Fitting a nanobody to a CopG family protein

One aspartate stands out on the helical surface of this target, a ribbon-helix-helix protein of the CopG family from unclassified Euryarchaeota. The starting nanobody curls a loop around it, offering hydrogen bonds from both backbone and side chain.

Target: MDTVKSLRLPDDLLKSVRYLAKRERLDESTAIRQLLALGTAEYAVRLYREGKITLNEAAELASVAPREMIDILLDHGVKGNITVSQARKALEYVLEAQASSHKTIHT

Starting nanobody: EVQLVESGGGVVQPGGSLRLSCAASGFLFSVFRMSWVRQAPGKGPEWVSAITPYGAVTYYADSVKGRFTISRDNSKNTLYLQMNSLRPEDTALYYCAKDKEPLSSSGLVISSQGTLVTVSS

Structure prediction before any mutation:
């Protein structure tokens, strides 16, 4: 469910949003949402790397499923904090979940 | 507006190679998981490969493992599929696909254009 929020933003931040929107050819609202997605994922990675939160807590912060959070962590080079067995099992879960998602497309 | 434009298809003999490209615009490319999907004549869509936003993790359907390589160049907003050791069953219309939401796998957005790959003697 989407919620409307009114925010007062600094001019410098608005300039950054407008630069991204123009460069990537998208509207400002979409640019803000995608920048927020990037920022919350980066924050979740940081806290996970520091050992302050679990995988599930990191996934919740980034608004993704645990399987996507594993991908995000691997994309950021986070390997030493996850056992090989745990990473392998999580990847197997992601592959199974993705196969189920494709069933919806077939209707 | 999301735009995904595929290129690089063509006709090739069995055992040959092709490299597909997908130019992307209308979204922040580096925060989306990207996929290739193909559709052979008379069949439903088949997922082929996926790559994480920064490209560190790749996934492949069993039917293409060892023969196909997905990659991306986030500085050029471009997705690639290197196809080697092509077989007649690889004949299909190939689509570049974006996940609907950043970082998640809640569904795919598929271009209506695609690029045709034909593998025949």
């Amino acid at each position: 469910m989407d919620t409307v929020k009114s925010l007062r933003l600094p001019d410098d931040l608005l300039k950054s949003v407008r630069y991204l929107a123009k460069r990537e050819r998208l509207d400002e609202s979409t640019a803000i949402r995608q920048l927020l997605a990037l920022g919350t994922a980066e924050y979740a990675v940081r806290l996970y790397r520091e050992g302050k939160i679990t995988l599930n807590e990191a996934a919740e912060l980034a608004s993704v499923a645990p399987r996507e959070m594993i991908d995000i962590l691997l994309d950021h080079g986070v390997k030493g904090n996850i056992t090989v067995s745990q990473a392998r099992k999580a990847l197997e879960y992601v592959l199974e979940a993705q196969a189920s998602s494709h069933k919806t497309i077939h209707t | 507006e999301v735009q995904l434009v595929e290129s690089g298809g063509g006709v090739v003999q069995p055992g040959g190679s092709l490299r597909l490209s997908c130019a992307a615009s209308g979204f922040l490319f580096s925060v989306f998981r990207m996929s290739w999907v193909r559709q052979a004549p008379g069949k439903g869509p088949e997922w082929v490969s996926a790559i994480t936003p920064y490209g560190a993790v790749t996934y492949y359907a069993d039917s293409v493992k060892g023969r196909f390589t997905i990659s991306r160049d986030n500085s050029k907003n471009t997705l690639y599929l290197q196809m080697n050791s092509l077989r007649p069953e690889d004949t299909a219309l190939y689509y570049c696909a974006k996940d609907k939401e950043p970082l998640s796998s809640s569904g795919l957005v598929i271009s209506s254009q695609g690029t045709l790959v034909t593998v025949s003697s």

That residue is the target's Asp75, and the loop is the binder's CDR2. The binder's CDR1 lies against target Glu24, Gln34 and Leu38, while CDR3 reaches Ala37, Glu68 and Ile72. All structures and changes in binding here are predictions, not measurements. Each mutant is made from the best design so far, called the template.

Looking at G26Q, G55N and S104Y, the predicted binding verdict is strongly unfavorable. In the template, the two glycines hydrogen-bond through their backbones to target Glu24 and Asp75, and Ser104 only grazes the surface. The mutant cannot be placed reliably. Glycine allows backbone turns that other residues resist, which may matter, but no single mutation can be blamed.

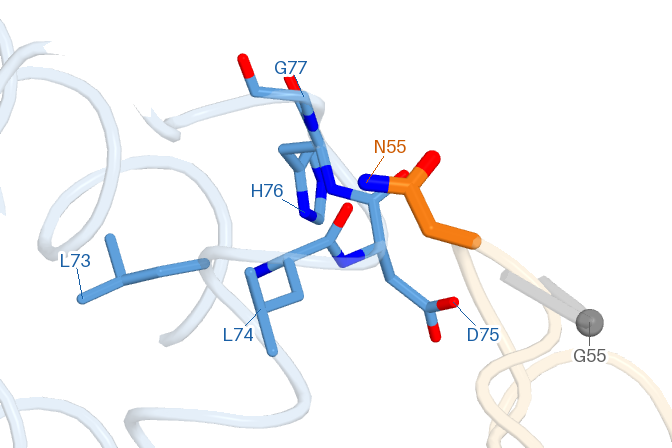
G55N overlaid on the template's pose, with the old residue gray, the new one orange and target Leu73 through Gly77 blue. Dashes in these pictures mark polar contacts in a single prediction; the text follows the consensus of the predictions, so the two can differ.

The binder is altered by L103F, S105D and V109I, and its predicted grip tightens. The pose shifts, and where Leu103 met only target Ile72, the larger Phe103 also reaches Leu38 and Ala41. Asp105 gains a salt bridge to target Arg67, though it sits near the like charge of Glu68, which binder Ser104 now hydrogen-bonds. Position 109 makes no lasting contact either way. Fuller hydrophobic packing and the new charge pair plausibly both help. This mutant becomes the template.

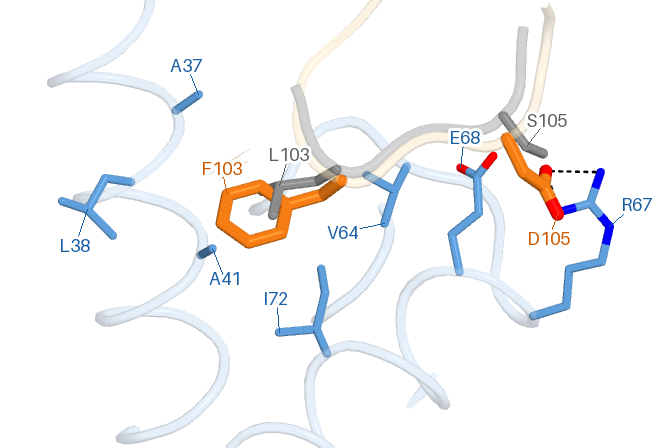
L103F and S105D among target Leu38, Ala41, Arg67, Glu68 and Ile72.

A change is made to the binder: Y54R. The predicted outcome for binding is an improvement. Arginine keeps the tyrosine's contacts with target Asp75 and His76 and, as the pose adjusts, turns a hydrogen bond with Glu42 into a salt bridge. A positive charge seems to suit this acidic patch in this template, and Arg54 is carried forward.

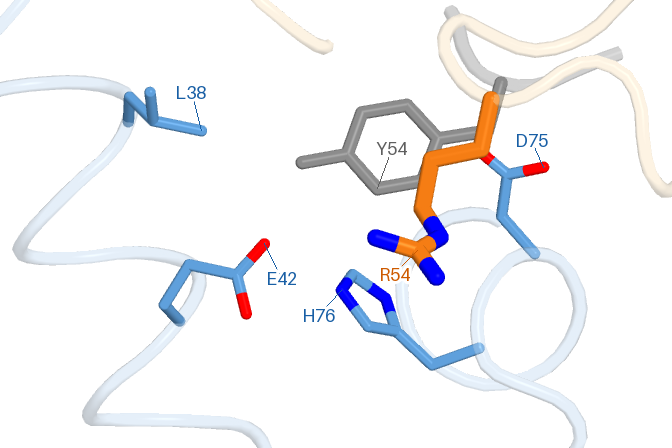
Y54R beside target Glu42, Asp75 and His76.

For F27W, T52N and P102V, the computed verdict is strongly unfavorable. Before, Phe27 brushed the target, Thr52 hydrogen-bonded to its Asp75 and Pro102 rested on its Ala37. Now no dependable pose emerges. With all three loops changed at once, the cause stays open.

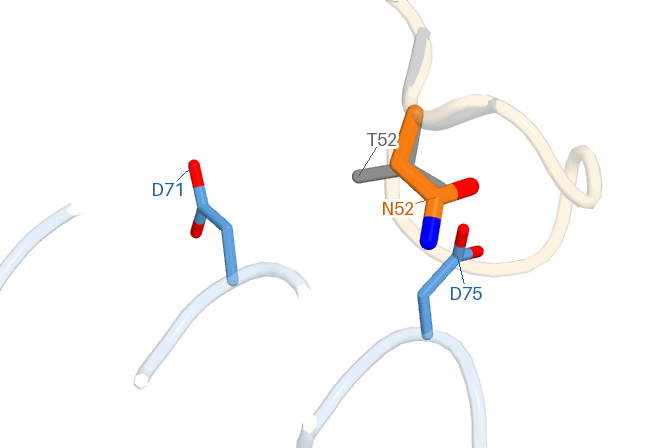
T52N overlaid on the template's pose, near target Asp71 and Asp75.

Altering the binder by V31I leaves its predicted grip about as it was. The longer side chain keeps target Leu38 and adds Gln34, but the pose moves and binder Phe103 loses a contact with target Ala37. Gain and loss may cancel, and the template keeps valine.

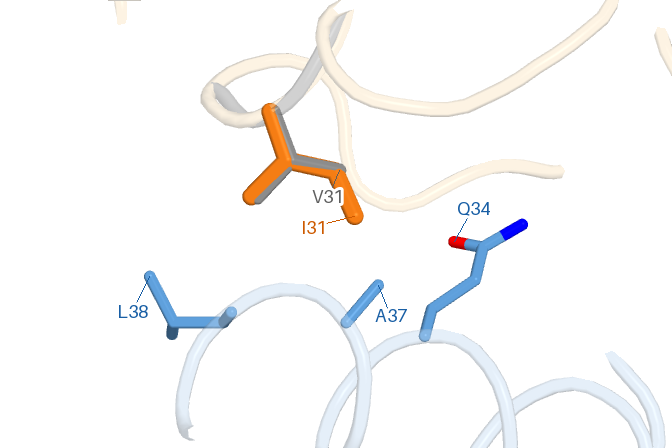
V31I near target Gln34, Ala37 and Leu38, with the old binder overlaid on the new pose.

The next change is L28F, V31S and Y59K, and the outcome is a steep decline in predicted binding. Phe28 leaves target Gln34 for Leu20, Arg23 and Glu24, while Ser31 still touches Leu38. Lys59 trades a hydrogen bond with target Asp71 for a salt bridge, but approaches the positive Arg67. The shifted pose gains some contacts, yet binder Gly26 and Asn77 let go of target Glu24, and binder Phe32 of Gln34. Disturbing that edge of the interface may outweigh the gains.

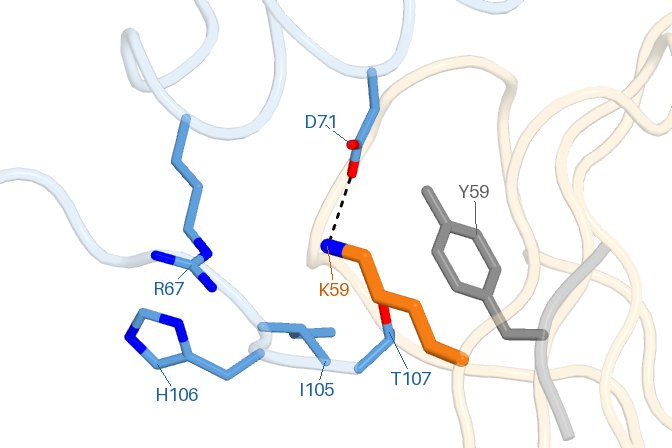
Y59K among target Arg67, Asp71 and Thr107.

Looking at S30K, the predicted verdict is neutral. Ser30 has no stable partner, and lysine, despite a shift in pose, merely skims target Leu38, which offers its charge nothing. The mutation is not kept.

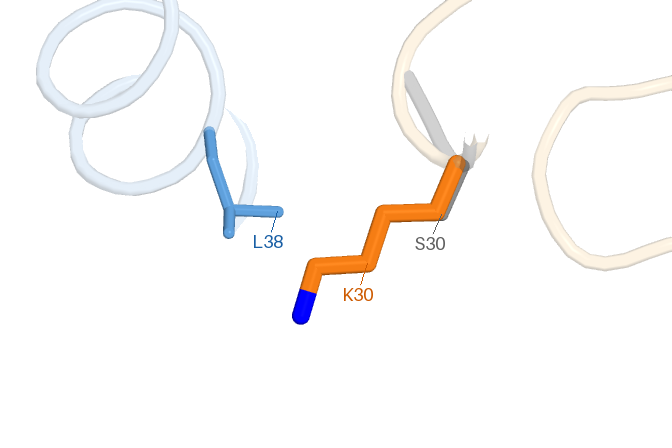
S30K next to target Leu38.

The binder is altered by A56G, and its modelled grip stays much the same. Removing the methyl group costs some packing against target Asp75, but the backbone hydrogen bond survives, suggesting that the backbone does the useful work here. Alanine stays.

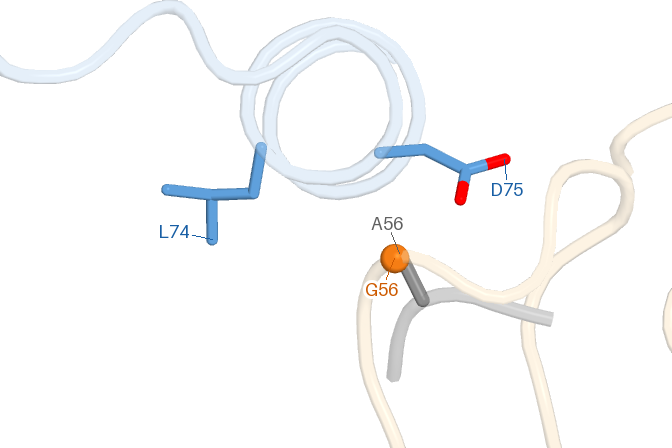
A56G beside target Leu74 and Asp75.

With T58R, the outcome is essentially no change in predicted binding. Neither side chain at this edge of CDR2 engages the target steadily, so the added charge finds no partner there. The template stands.

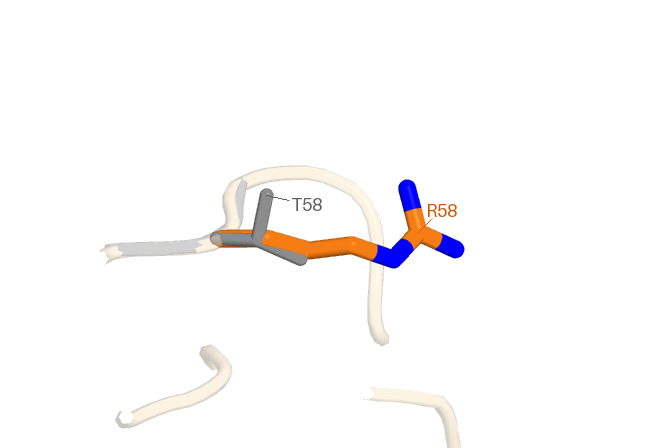
T58R with the old binder overlaid on the new pose and no target residue close enough to draw.

For L28H, the computed binding verdict is strongly unfavorable. Leu28 in CDR1 leans on target Gln34 and hydrogen-bonds to it through the backbone, whereas the histidine mutant has no trustworthy pose. This time one mutation is responsible. A polar ring probably makes a poor substitute for a flexible hydrocarbon so near target Leu20.

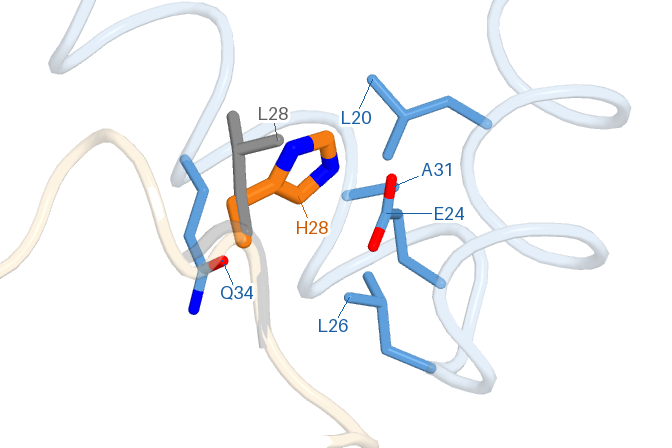
L28H overlaid on the template's pose, near target Leu20, Glu24 and Gln34.

The binder is altered by L28Y, G55R and Y59H, and its predicted grip loosens greatly. Tyr28 keeps the contacts with target Gln34 and adds Leu20 and Leu38. Arg55 retains the backbone bond to target Asp75, and His59 still hydrogen-bonds to Asp71. The pose shifts, but the contacts do not explain the loss.

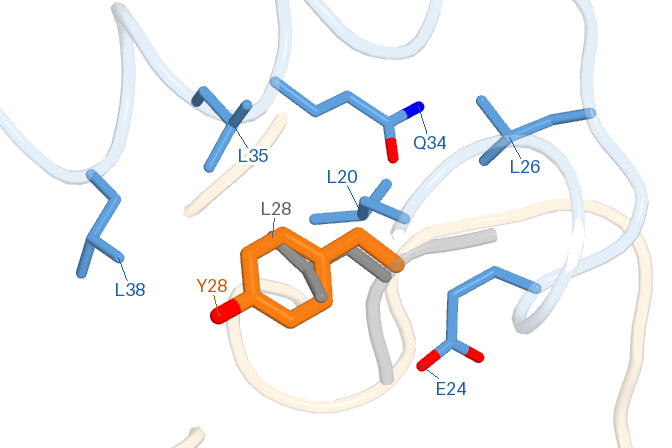
L28Y among target Leu20, Glu24, Gln34 and Leu38.

A change is made to the binder: S30M, R54Y and D99F. The outcome is an improvement in predicted binding. Met30 lies against target Leu38, where serine offered nothing steady. Tyr54 returns to a hydrogen bond with target Glu42 in place of the salt bridge, and position 99 has no lasting target contact before or after. Binder Arg33 and Thr52 settle against target Asp71, while some packing on Asp75 and Ala37 is lost. Methionine's hydrophobic contact is a tempting explanation, but Phe99 could act indirectly by shaping CDR3. All three mutations enter the template.

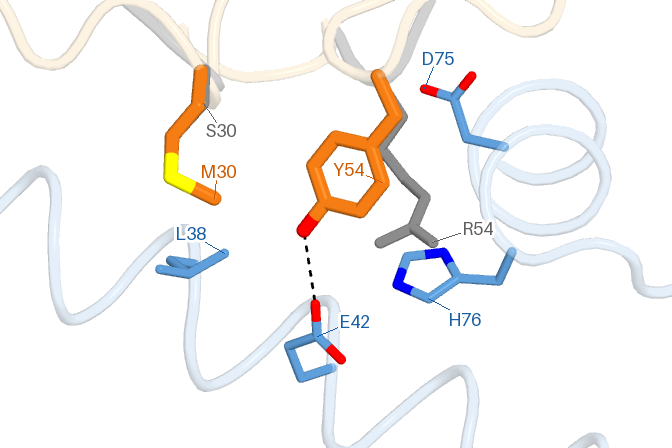
R54Y and S30M near target Leu38, Glu42, Asp75 and His76, with the old binder overlaid on the new pose.

Looking at Y54R on this template, the predicted verdict is neutral. The salt bridge to target Glu42 returns, and the contacts with Asp75 and His76 persist. The same mutation helped earlier, so its value apparently depends on the surrounding sequence. Tyrosine stays.

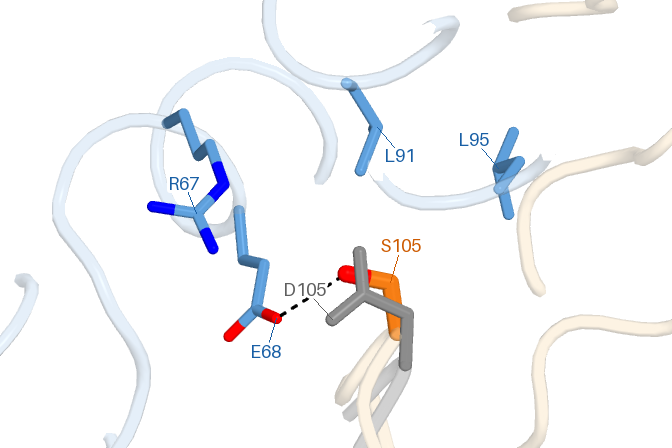
Y54R with target Leu38, Glu42, Asp75 and His76.

Altering the binder by D105S keeps its computed grip about as it was. Serine gives up the salt bridge to target Arg67 but replaces the repulsion from Glu68 with a hydrogen bond, while binder Ser104 loses its own bond to that glutamate. The trade looks even, and Asp105 remains.

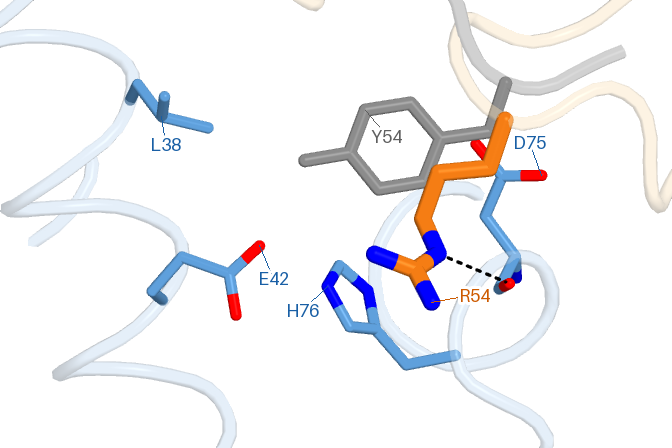
D105S beside target Arg67 and Glu68.

The change S104T brings no real difference in predicted binding. Threonine rests against target Glu68 where serine made a hydrogen bond, so that bond appears dispensable. The template keeps serine.

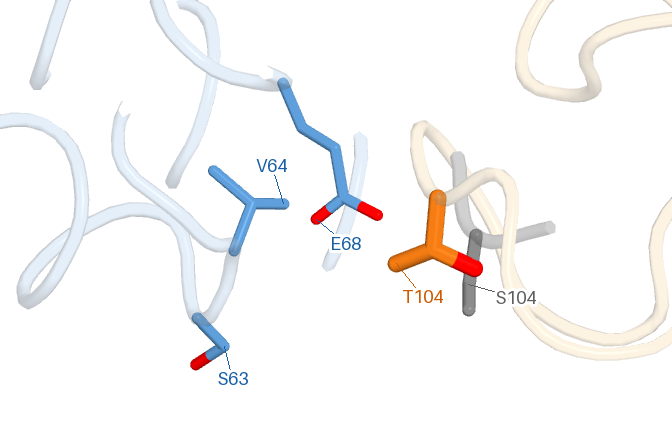
S104T near target Ser63, Val64 and Glu68.

For R33N, Y54T and P102F, the predicted binding verdict is strongly unfavorable. The shorter, neutral Asn33 loses arginine's salt bridge and packing with target Asp71. Thr54 hydrogen-bonds to target Asp75 but no longer reaches Glu42 or His76, and Phe102 touches Ala37 as proline did. Lost reach at binder positions 33 and 54 is a likely cause, though removing proline may also loosen CDR3.

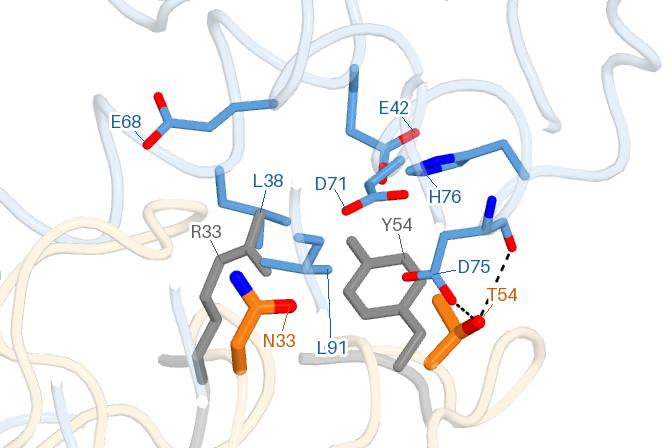
Y54T and R33N among target Glu42, Asp71, Asp75 and His76.

The best design carries S30M, D99F, L103F, S105D and V109I, with position 54 back at its original tyrosine. It has a confidently modelled interface and is predicted to bind far better than the starting nanobody.

Final nanobody: EVQLVESGGGVVQPGGSLRLSCAASGFLFMVFRMSWVRQAPGKGPEWVSAITPYGAVTYYADSVKGRFTISRDNSKNTLYLQMNSLRPEDTALYYCAKFKEPFSDSGLIISSQGTLVTVSS

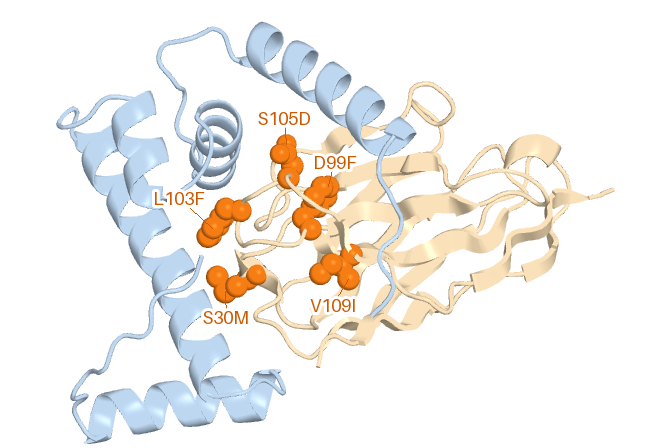
The final complex, with the target pale blue, the binder pale orange and side chains that differ from the start as orange spheres.

The predictions favor a binder that meets the target's acidic residues with hydrogen bonds and well-placed charge. Binder Thr52 and the CDR2 backbone hold target Asp75, while binder Arg33 and Tyr59 hold Asp71. Position 54 does well with a side chain long enough to span target Glu42 and His76, either tyrosine or arginine. Near target Arg67 and Glu68, small polar residues serve about equally: serine or threonine at binder position 104, and aspartate or serine at 105.

They also favor hydrophobic cover for target Leu38, Ala41 and Ile72, supplied by binder Phe103 with Met30 alongside, although each arrived with other mutations. At the CDR1 edge, the preferred arrangement keeps binder Leu28 against target Gln34, with binder Gly26 and Asn77 bonded to target Glu24.

The clearest thing to avoid is histidine at binder position 28, and the mutants with other rings there also fare badly. Replacing the binder's Gly26, Arg33, Thr52, Gly55, Tyr59 or Pro102 looks risky too, though that evidence comes only from combined mutations. Positive charge without a partner, as at positions 30 and 58, brings no predicted gain.